Engineer: The target is the tissue inhibitor of metalloproteinase from Litoreibacter.

Target sequence: MISRKITATTAALAALLALPLAAQTTQCTFTTECFESESCTDTSFSMAIEQTEGKTALVSDAETVTASVGGSDTVRVYVGVTDSAFHLMSRAADGTARYSTHLYEGPMVVSYLGNCEGAD

Starting minibinder: MTEEEKFFKLRDKYFEKLKKAKTKAEHNKLMKEFWREARPFPSLPHLAFKTMKEFMKLFREKFEQ

Backbone model:
Amino acid sequence: MISRKITATTAALAALLALPLAAQTTQCTFTTECFESESCTDTSFSMAIEQTEGKTALVSDAETVTASVGGSDTVRVYVGVTDSAFHLMSRAADGTARYSTHLYEGPMVVSYLGNCEGAD
Amino acid sequence: MTEEEKFFKLRDKYFEKLKKAKTKAEHNKLMKEFWREARPFPSLPHLAFKTMKEFMKLFREKFEQ
Repeated sequence: MISRKITATTAALAALLALPLAAQTTQCTFTTECFESESCTDTSFSMAIEQTEGKTALVSDAETVTASVGGSDTVRVYVGVTDSAFHLMSRAADGTARYSTHLYEGPMVVSYLGNCEGAD
Repeated sequence: MTEEEKFFKLRDKYFEKLKKAKTKAEHNKLMKEFWREARPFPSLPHLAFKTMKEFMKLFREKFEQ
């Protein structure tokens, strides 16, 4: 069967592709940083919201944070706890996003203002 | 000097200060000062967060068992 590489693989992979896939990735970009009571400044910080098999994580080049999801009909909220910080992220349907991390040692808070892509 | 080289000089300066800190309060104050000085590097927040994690590891090694 010369076309076996397509037909057989397609049948197996098509079944996998036909299943509801729980993986979703939303890209967020934060361009303003606010530190404690200091004036806010320009920044460039990217983060992704990854949802796979009913699990959610906040992923950046700095770390991956396992998160619980909550919020309201108009704003989705993500809360994560790591060994170094509490993490809070909120995201509105129009893409507006706010991210805060509360570092345990200090204590101190750093907040970010930005936007997420509108993936539902 | 590149922005990253300036950032790493700042990090090394604070790492040396942190090694000398004798109390949790001194260590926490220095970490906040580091962040304040790192803010002029707006393209490097990922490095600032990674650096803070290293500083917090030093805190735990020094003040916790």

Analyst: Every structure and outcome here is a computed prediction, with nothing measured in a lab.

Engineer: The first trial is W35Y. The binder's W35 hydrogen-bonds to target E33 and rests against target F35, M108 and V110. Is predicted binding up, down or flat?

Analyst: Down. The variant cannot be placed confidently on the target. Tyrosine may cover this patch less well in the starting design, but there are no reliable contacts to confirm that.

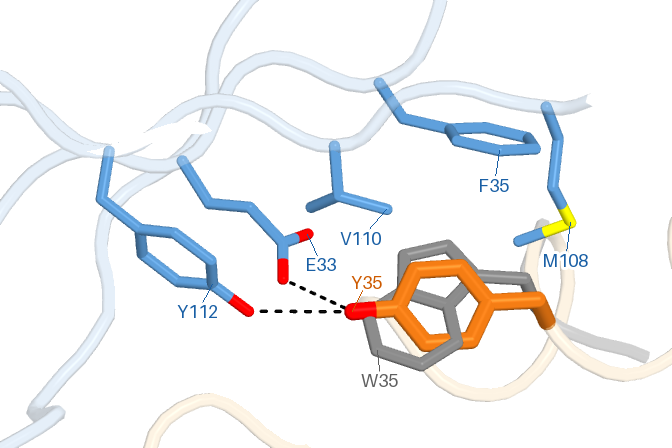
W35Y near target E33, F35, M108 and V110, with the old side chain gray, the new one orange and target residues blue. Each close-up shows one of several predicted models, with close polar atoms joined by dashes; a bond that most other predictions lack is treated as absent in the text.

Engineer: Now W35Y comes with K53A and E64N. Binder K53 hydrogen-bonds to the backbone of target A62, and binder E64 lies near the like-charged target E105. Is this variant predicted to be the better binder?

Analyst: No, predicted worse, again with an uncertain placement. Any relief of charge repulsion apparently fails to offset the rest.

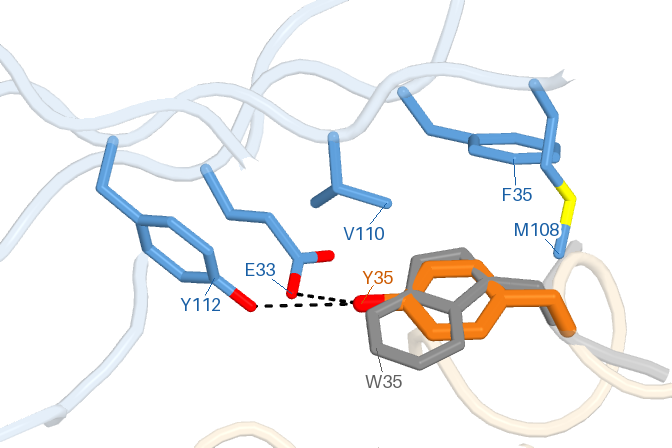
W35Y beside target E33, F35, V110 and Y112.

Engineer: Binder R39 forms a salt bridge with target E33, hydrogen-bonds to the target backbone at E33 and S39, and touches target F35. What's the predicted outcome of R39N?

Analyst: A reduction, with no dependable bound structure. Asparagine is short and neutral, so it probably lacks the reach and charge for this acidic patch.

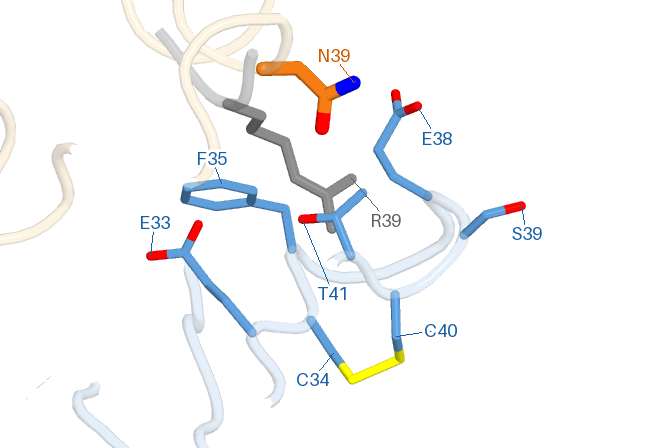
R39N with target E33, F35, E38 and S39.

Engineer: In the binder's loop, P42 makes backbone hydrogen bonds with target T43 and S44. My colleague expects P42Y to bind more poorly than the running best. Is that so?

Analyst: Yes, the prediction agrees with your colleague. No clear binding arrangement emerges. A bulky ring may fit badly here, or the loop may miss proline's stiffness.

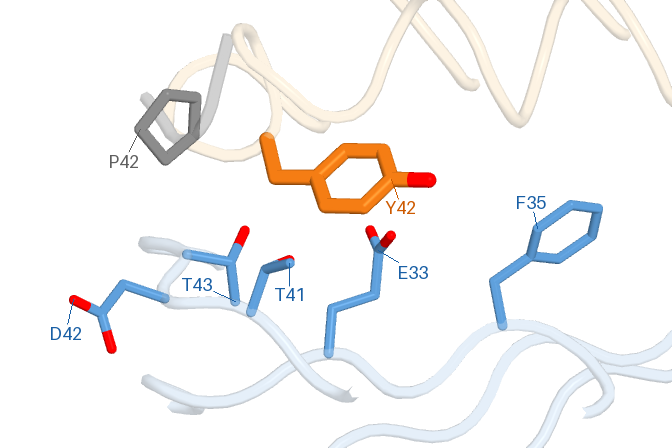
P42Y, laid onto the earlier design's pose, near target T41, D42 and T43.

Engineer: Binder R36 has a salt bridge to target E38. If we make R36F, do we lose affinity?

Analyst: Yes, predicted affinity falls, so the starting design remains the running best. The placement is unreliable, plausibly because phenylalanine cannot pair with the glutamate's charge.

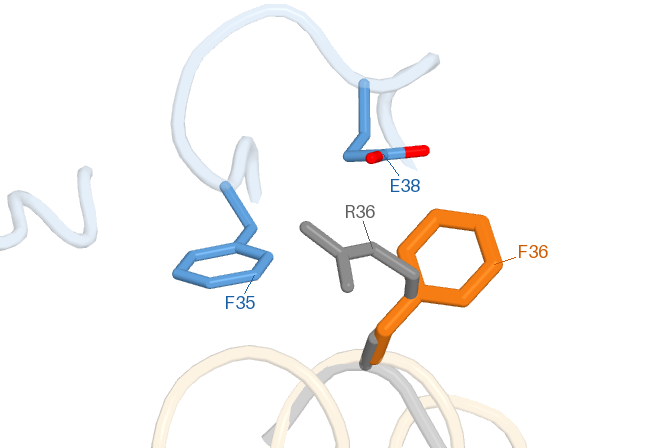
R36F, overlaid on the earlier design's pose, beside target F35 and E38.

Engineer: M56, in the binder's third helix, lies against target S84, L103 and E105. Up, down or flat after M56S?

Analyst: Up, in the prediction, and this becomes the running best. S56 hydrogen-bonds to target E105. Binder M52 now touches target L103, binder K53 meets target E63, and binder R60 bonds to the backbone of target D83, although binder W35 leaves target M108. A small polar residue probably lets the helix settle closer.

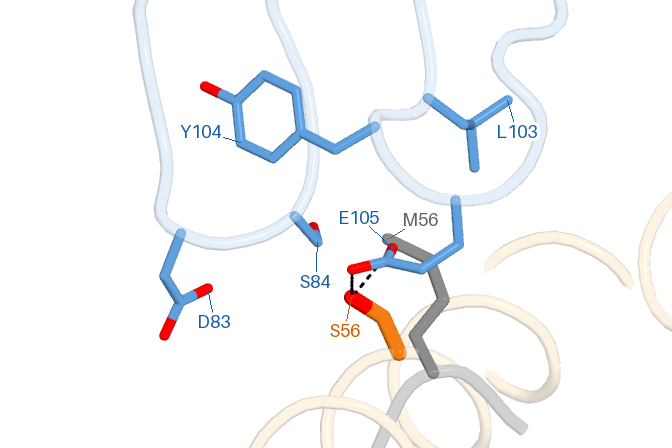
M56S among target D83, S84, L103 and E105.

Engineer: Next are N28K, W35Y and K50E. On the target, the asparagine touches E105 and bonds to the G106 backbone, the tryptophan contacts E33, F35 and V110, and the lysine touches A62 and bonds to the D61 backbone. Is this predicted to bind better?

Analyst: No, predicted far worse. With three changes and no trustworthy complex, the blame cannot be assigned.

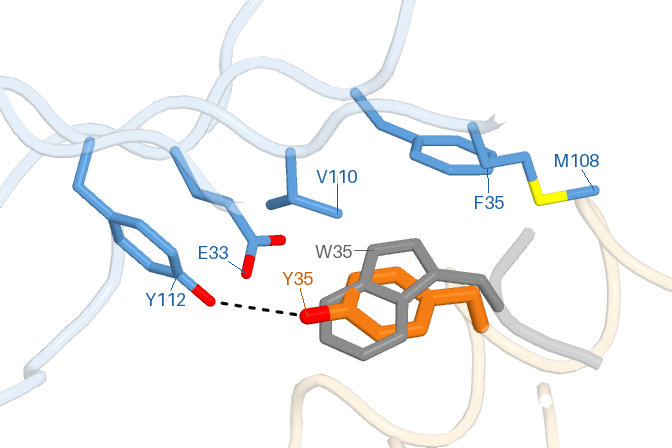
W35Y facing target E33, F35, M108 and V110.

Engineer: What's the outcome of W35Y with P42K and S43E? The tryptophan has those same contacts, the proline bonds to target T43 and S44, and binder S43 has no steady partner.

Analyst: A large predicted improvement, and all three are carried forward. Y35 keeps the tryptophan's contacts. K42 touches target D42 and retains the backbone bond to target S44, which E43 only grazes. Binder R39 gains packing against target E33, and binder F49 against target V110. Binder K32 loses target G106 and P107, and R39 loses its E33 backbone bond. Lysine may suit the acidic surroundings, but this trial isolates no single change.

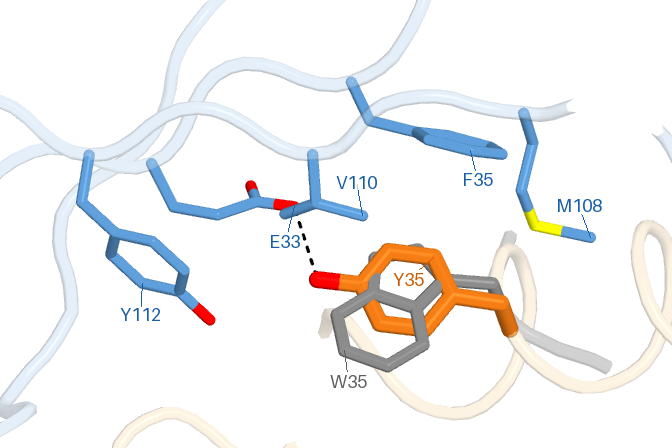
W35Y next to target E33, F35, V110 and Y112.

Engineer: K42A removes the side chain that touches target D42. Is my colleague right to expect poorer binding?

Analyst: Yes, it is predicted to be far poorer, with no well-defined placement. Alanine can still make backbone bonds, which suggests that lysine's length or positive charge matters.

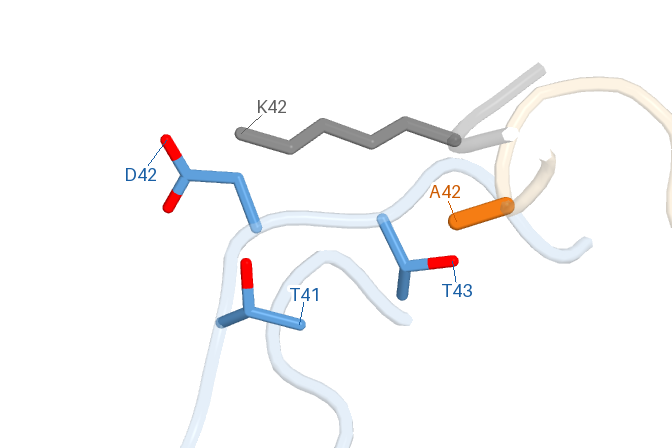
K42A, superimposed on the earlier design's pose, near target T41, D42 and T43.

Engineer: Binder R60 lies against target D83 and hydrogen-bonds to its backbone. If we make R60N, do we lose affinity?

Analyst: Yes, computed affinity falls sharply, and the bound arrangement becomes uncertain. Asparagine is probably too short to reach that target loop, and it offers the aspartate no opposite charge.

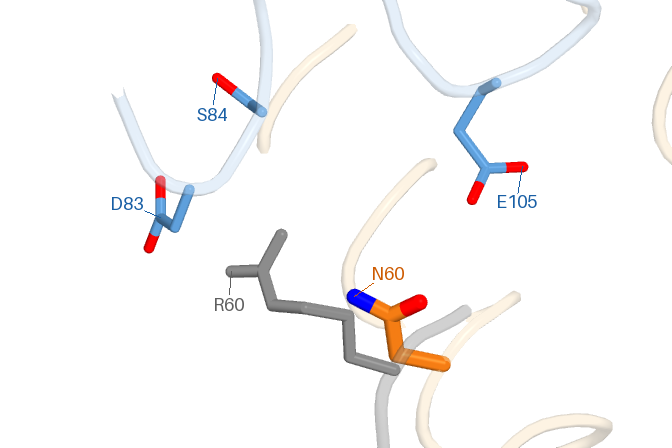
R60N with target D83, S84 and E105.

Engineer: Take N28R, E43T and R60H. Binder N28 contacts target E105 and G106, binder E43 brushes target S44, and binder R60 holds target D83. Up, down or flat?

Analyst: Far down, by prediction, with no reliable contacts to inspect. Losing R60 is a reasonable suspect given the previous trial, but the other changes may contribute.

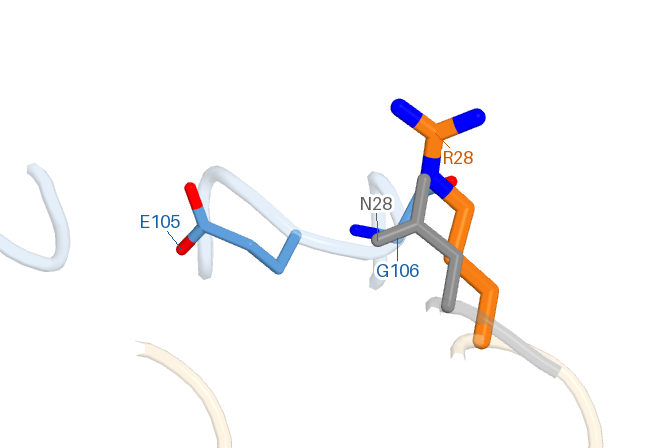
N28R beside target E105 and G106.

Engineer: Now N28K, F49M and F59R. Binder N28 sits as before, binder F49 covers target F45, T101, V110 and Y112, and binder F59 touches target E105. Is this predicted to be the better binder?

Analyst: No, predicted worse. K28 keeps the bond to target G106 and touches target M108, M49 trades target F45 for A62, and R59 forms a salt bridge with target E105. Binder K42 and K53 lose their bonds to the target backbone at S44 and A62. These losses may outweigh the new charge pair, though the effects cannot be separated.

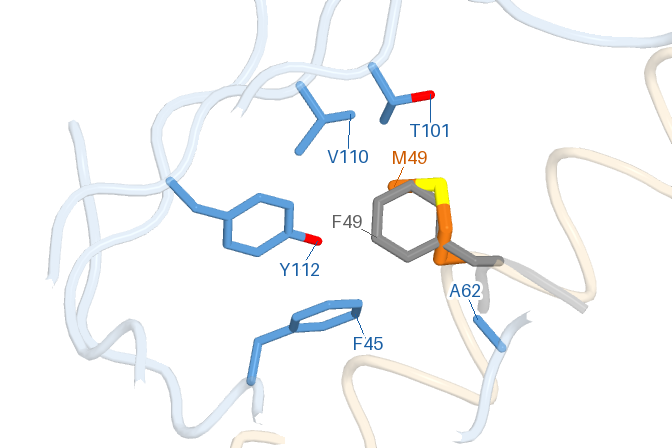
F49M among target F45, A62, T101, V110 and Y112.

Engineer: What's the binding outcome of F59Y alone, at the ring that touches target E105?

Analyst: No meaningful shift is predicted, so the running best keeps F59. Tyrosine touches E105 too, and its hydroxyl seems to add little. Hydrogen bonds appear from binder K42 to target T43 and from binder S56 to target S84, without evident benefit.

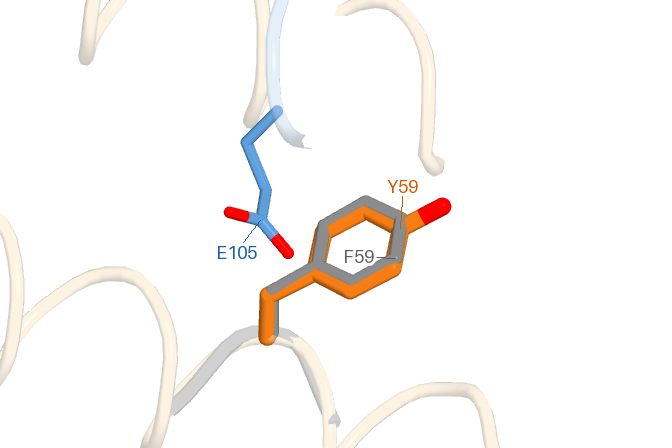
F59Y next to target E105.

Engineer: Y35W, K42P and S56M restore three starting residues. On the target, the tyrosine contacts E33, F35 and V110, the lysine D42 and S44, and the serine S84 and E105. My colleague expects weaker binding. Do you agree?

Analyst: Yes, modelled binding is far weaker, and no convincing complex forms. That fits the earlier support for binder K42 and S56, without revealing each one's share.

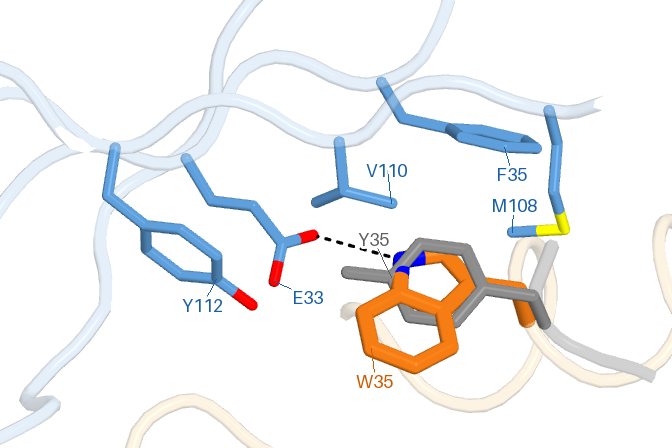
Y35W near target E33, F35, M108 and V110.

Engineer: If we make only Y35W, replacing the ring that hydrogen-bonds to target E33, do we lose affinity?

Analyst: Yes, predicted affinity falls. Tryptophan still touches target E33, F35 and V110 but lacks the hydrogen bond. Binder K32 and R39 regain earlier contacts, while binder F49 loses target V110 and binder S56 loses target S84. Since tyrosine does worse in the starting design, the preferred ring seems to depend on the changes at binder positions 42, 43 or 56.

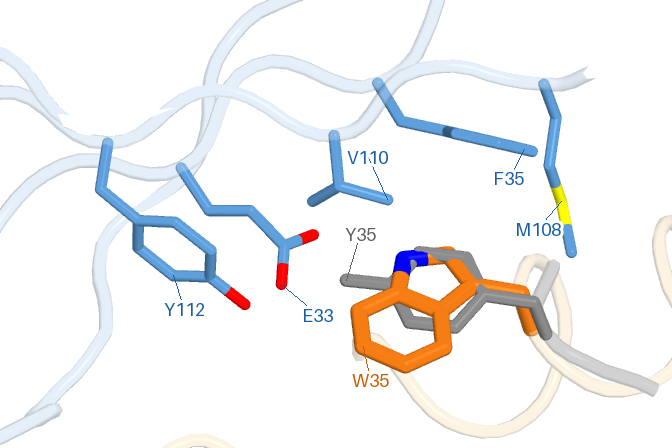
Y35W beside target E33, F35, V110 and Y112.

Engineer: Consider R36E, R39N and F49M. Both arginines form salt bridges with target E38, R39 also pairs with target E33, and the phenylalanine covers the patch around target F45. Up, down or flat?

Analyst: Predicted far down, without a credible placement. Removing two positive charges and adding a negative one beside those glutamates is a likely cause, although F49M may add to it.

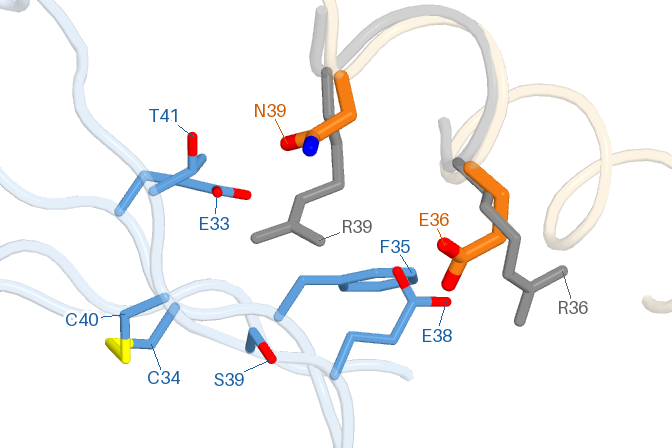
R39N and R36E, laid onto the earlier design's pose, near target E33, F35, E38 and S39.

Engineer: Binder F49 still rests on target F45, T101, V110 and Y112. Is the F49L variant predicted to be the better binder?

Analyst: Yes, predicted better, and it becomes the running best. L49 touches just target F45 and Y112. New hydrogen bonds join binder Y35 to target Y112, binder R39 to the target E33 backbone, and binder S56 to target S84. Binder N28 and K53 lose their bonds to the target backbone, and K53 its salt bridge with target E63. The smaller, branched side chain may let its neighbors seat better while remaining hydrophobic.

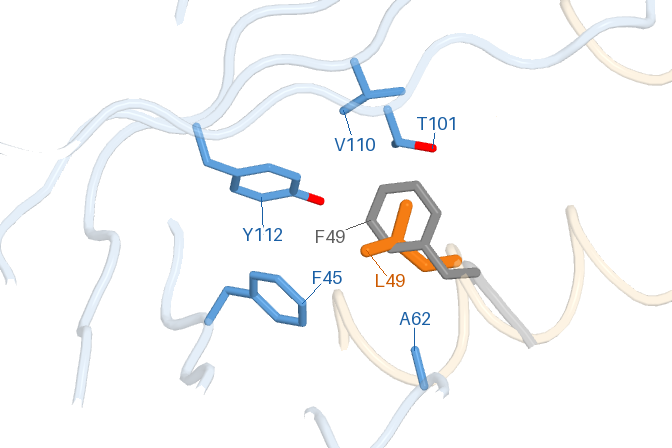
F49L among target F45, T101, V110 and Y112.

Engineer: Which design is best overall?

Analyst: The one carrying W35Y, P42K, S43E, F49L and M56S. It has a confidently modelled interface and is predicted to bind far better than the start.

Final sequence: MTEEEKFFKLRDKYFEKLKKAKTKAEHNKLMKEFYREARPFKELPHLALKTMKEFSKLFREKFEQ

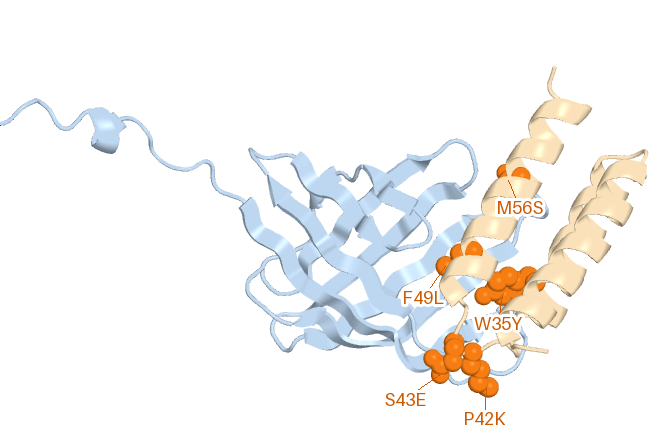
The whole final complex, with the target pale blue, the binder pale orange and side chains that differ from the start as orange spheres.

Engineer: What does this target want from a binder?

Analyst: The predictions favor long, positive side chains facing its acidic residues: binder R36 and R39 at target E38 and E33, binder K42 at target D42, and binder R60 at target D83. They also favor an aromatic hydrogen-bond donor at binder position 35, against target E33, F35 and V110, with tyrosine preferred in the later design. Leucine suits binder position 49, against target F45 and Y112, and a small polar serine suits binder position 56, beside target S84 and E105. Binder position 59 accepts phenylalanine or tyrosine, while binder E43's own contribution is unknown.

They argue against making those positive residues neutral or acidic, and against extra bulk at binder positions 49 and 56. They also show that an added salt bridge or hydrogen bond need not improve a design, and that a residue disfavored in one setting can be preferred once other positions change.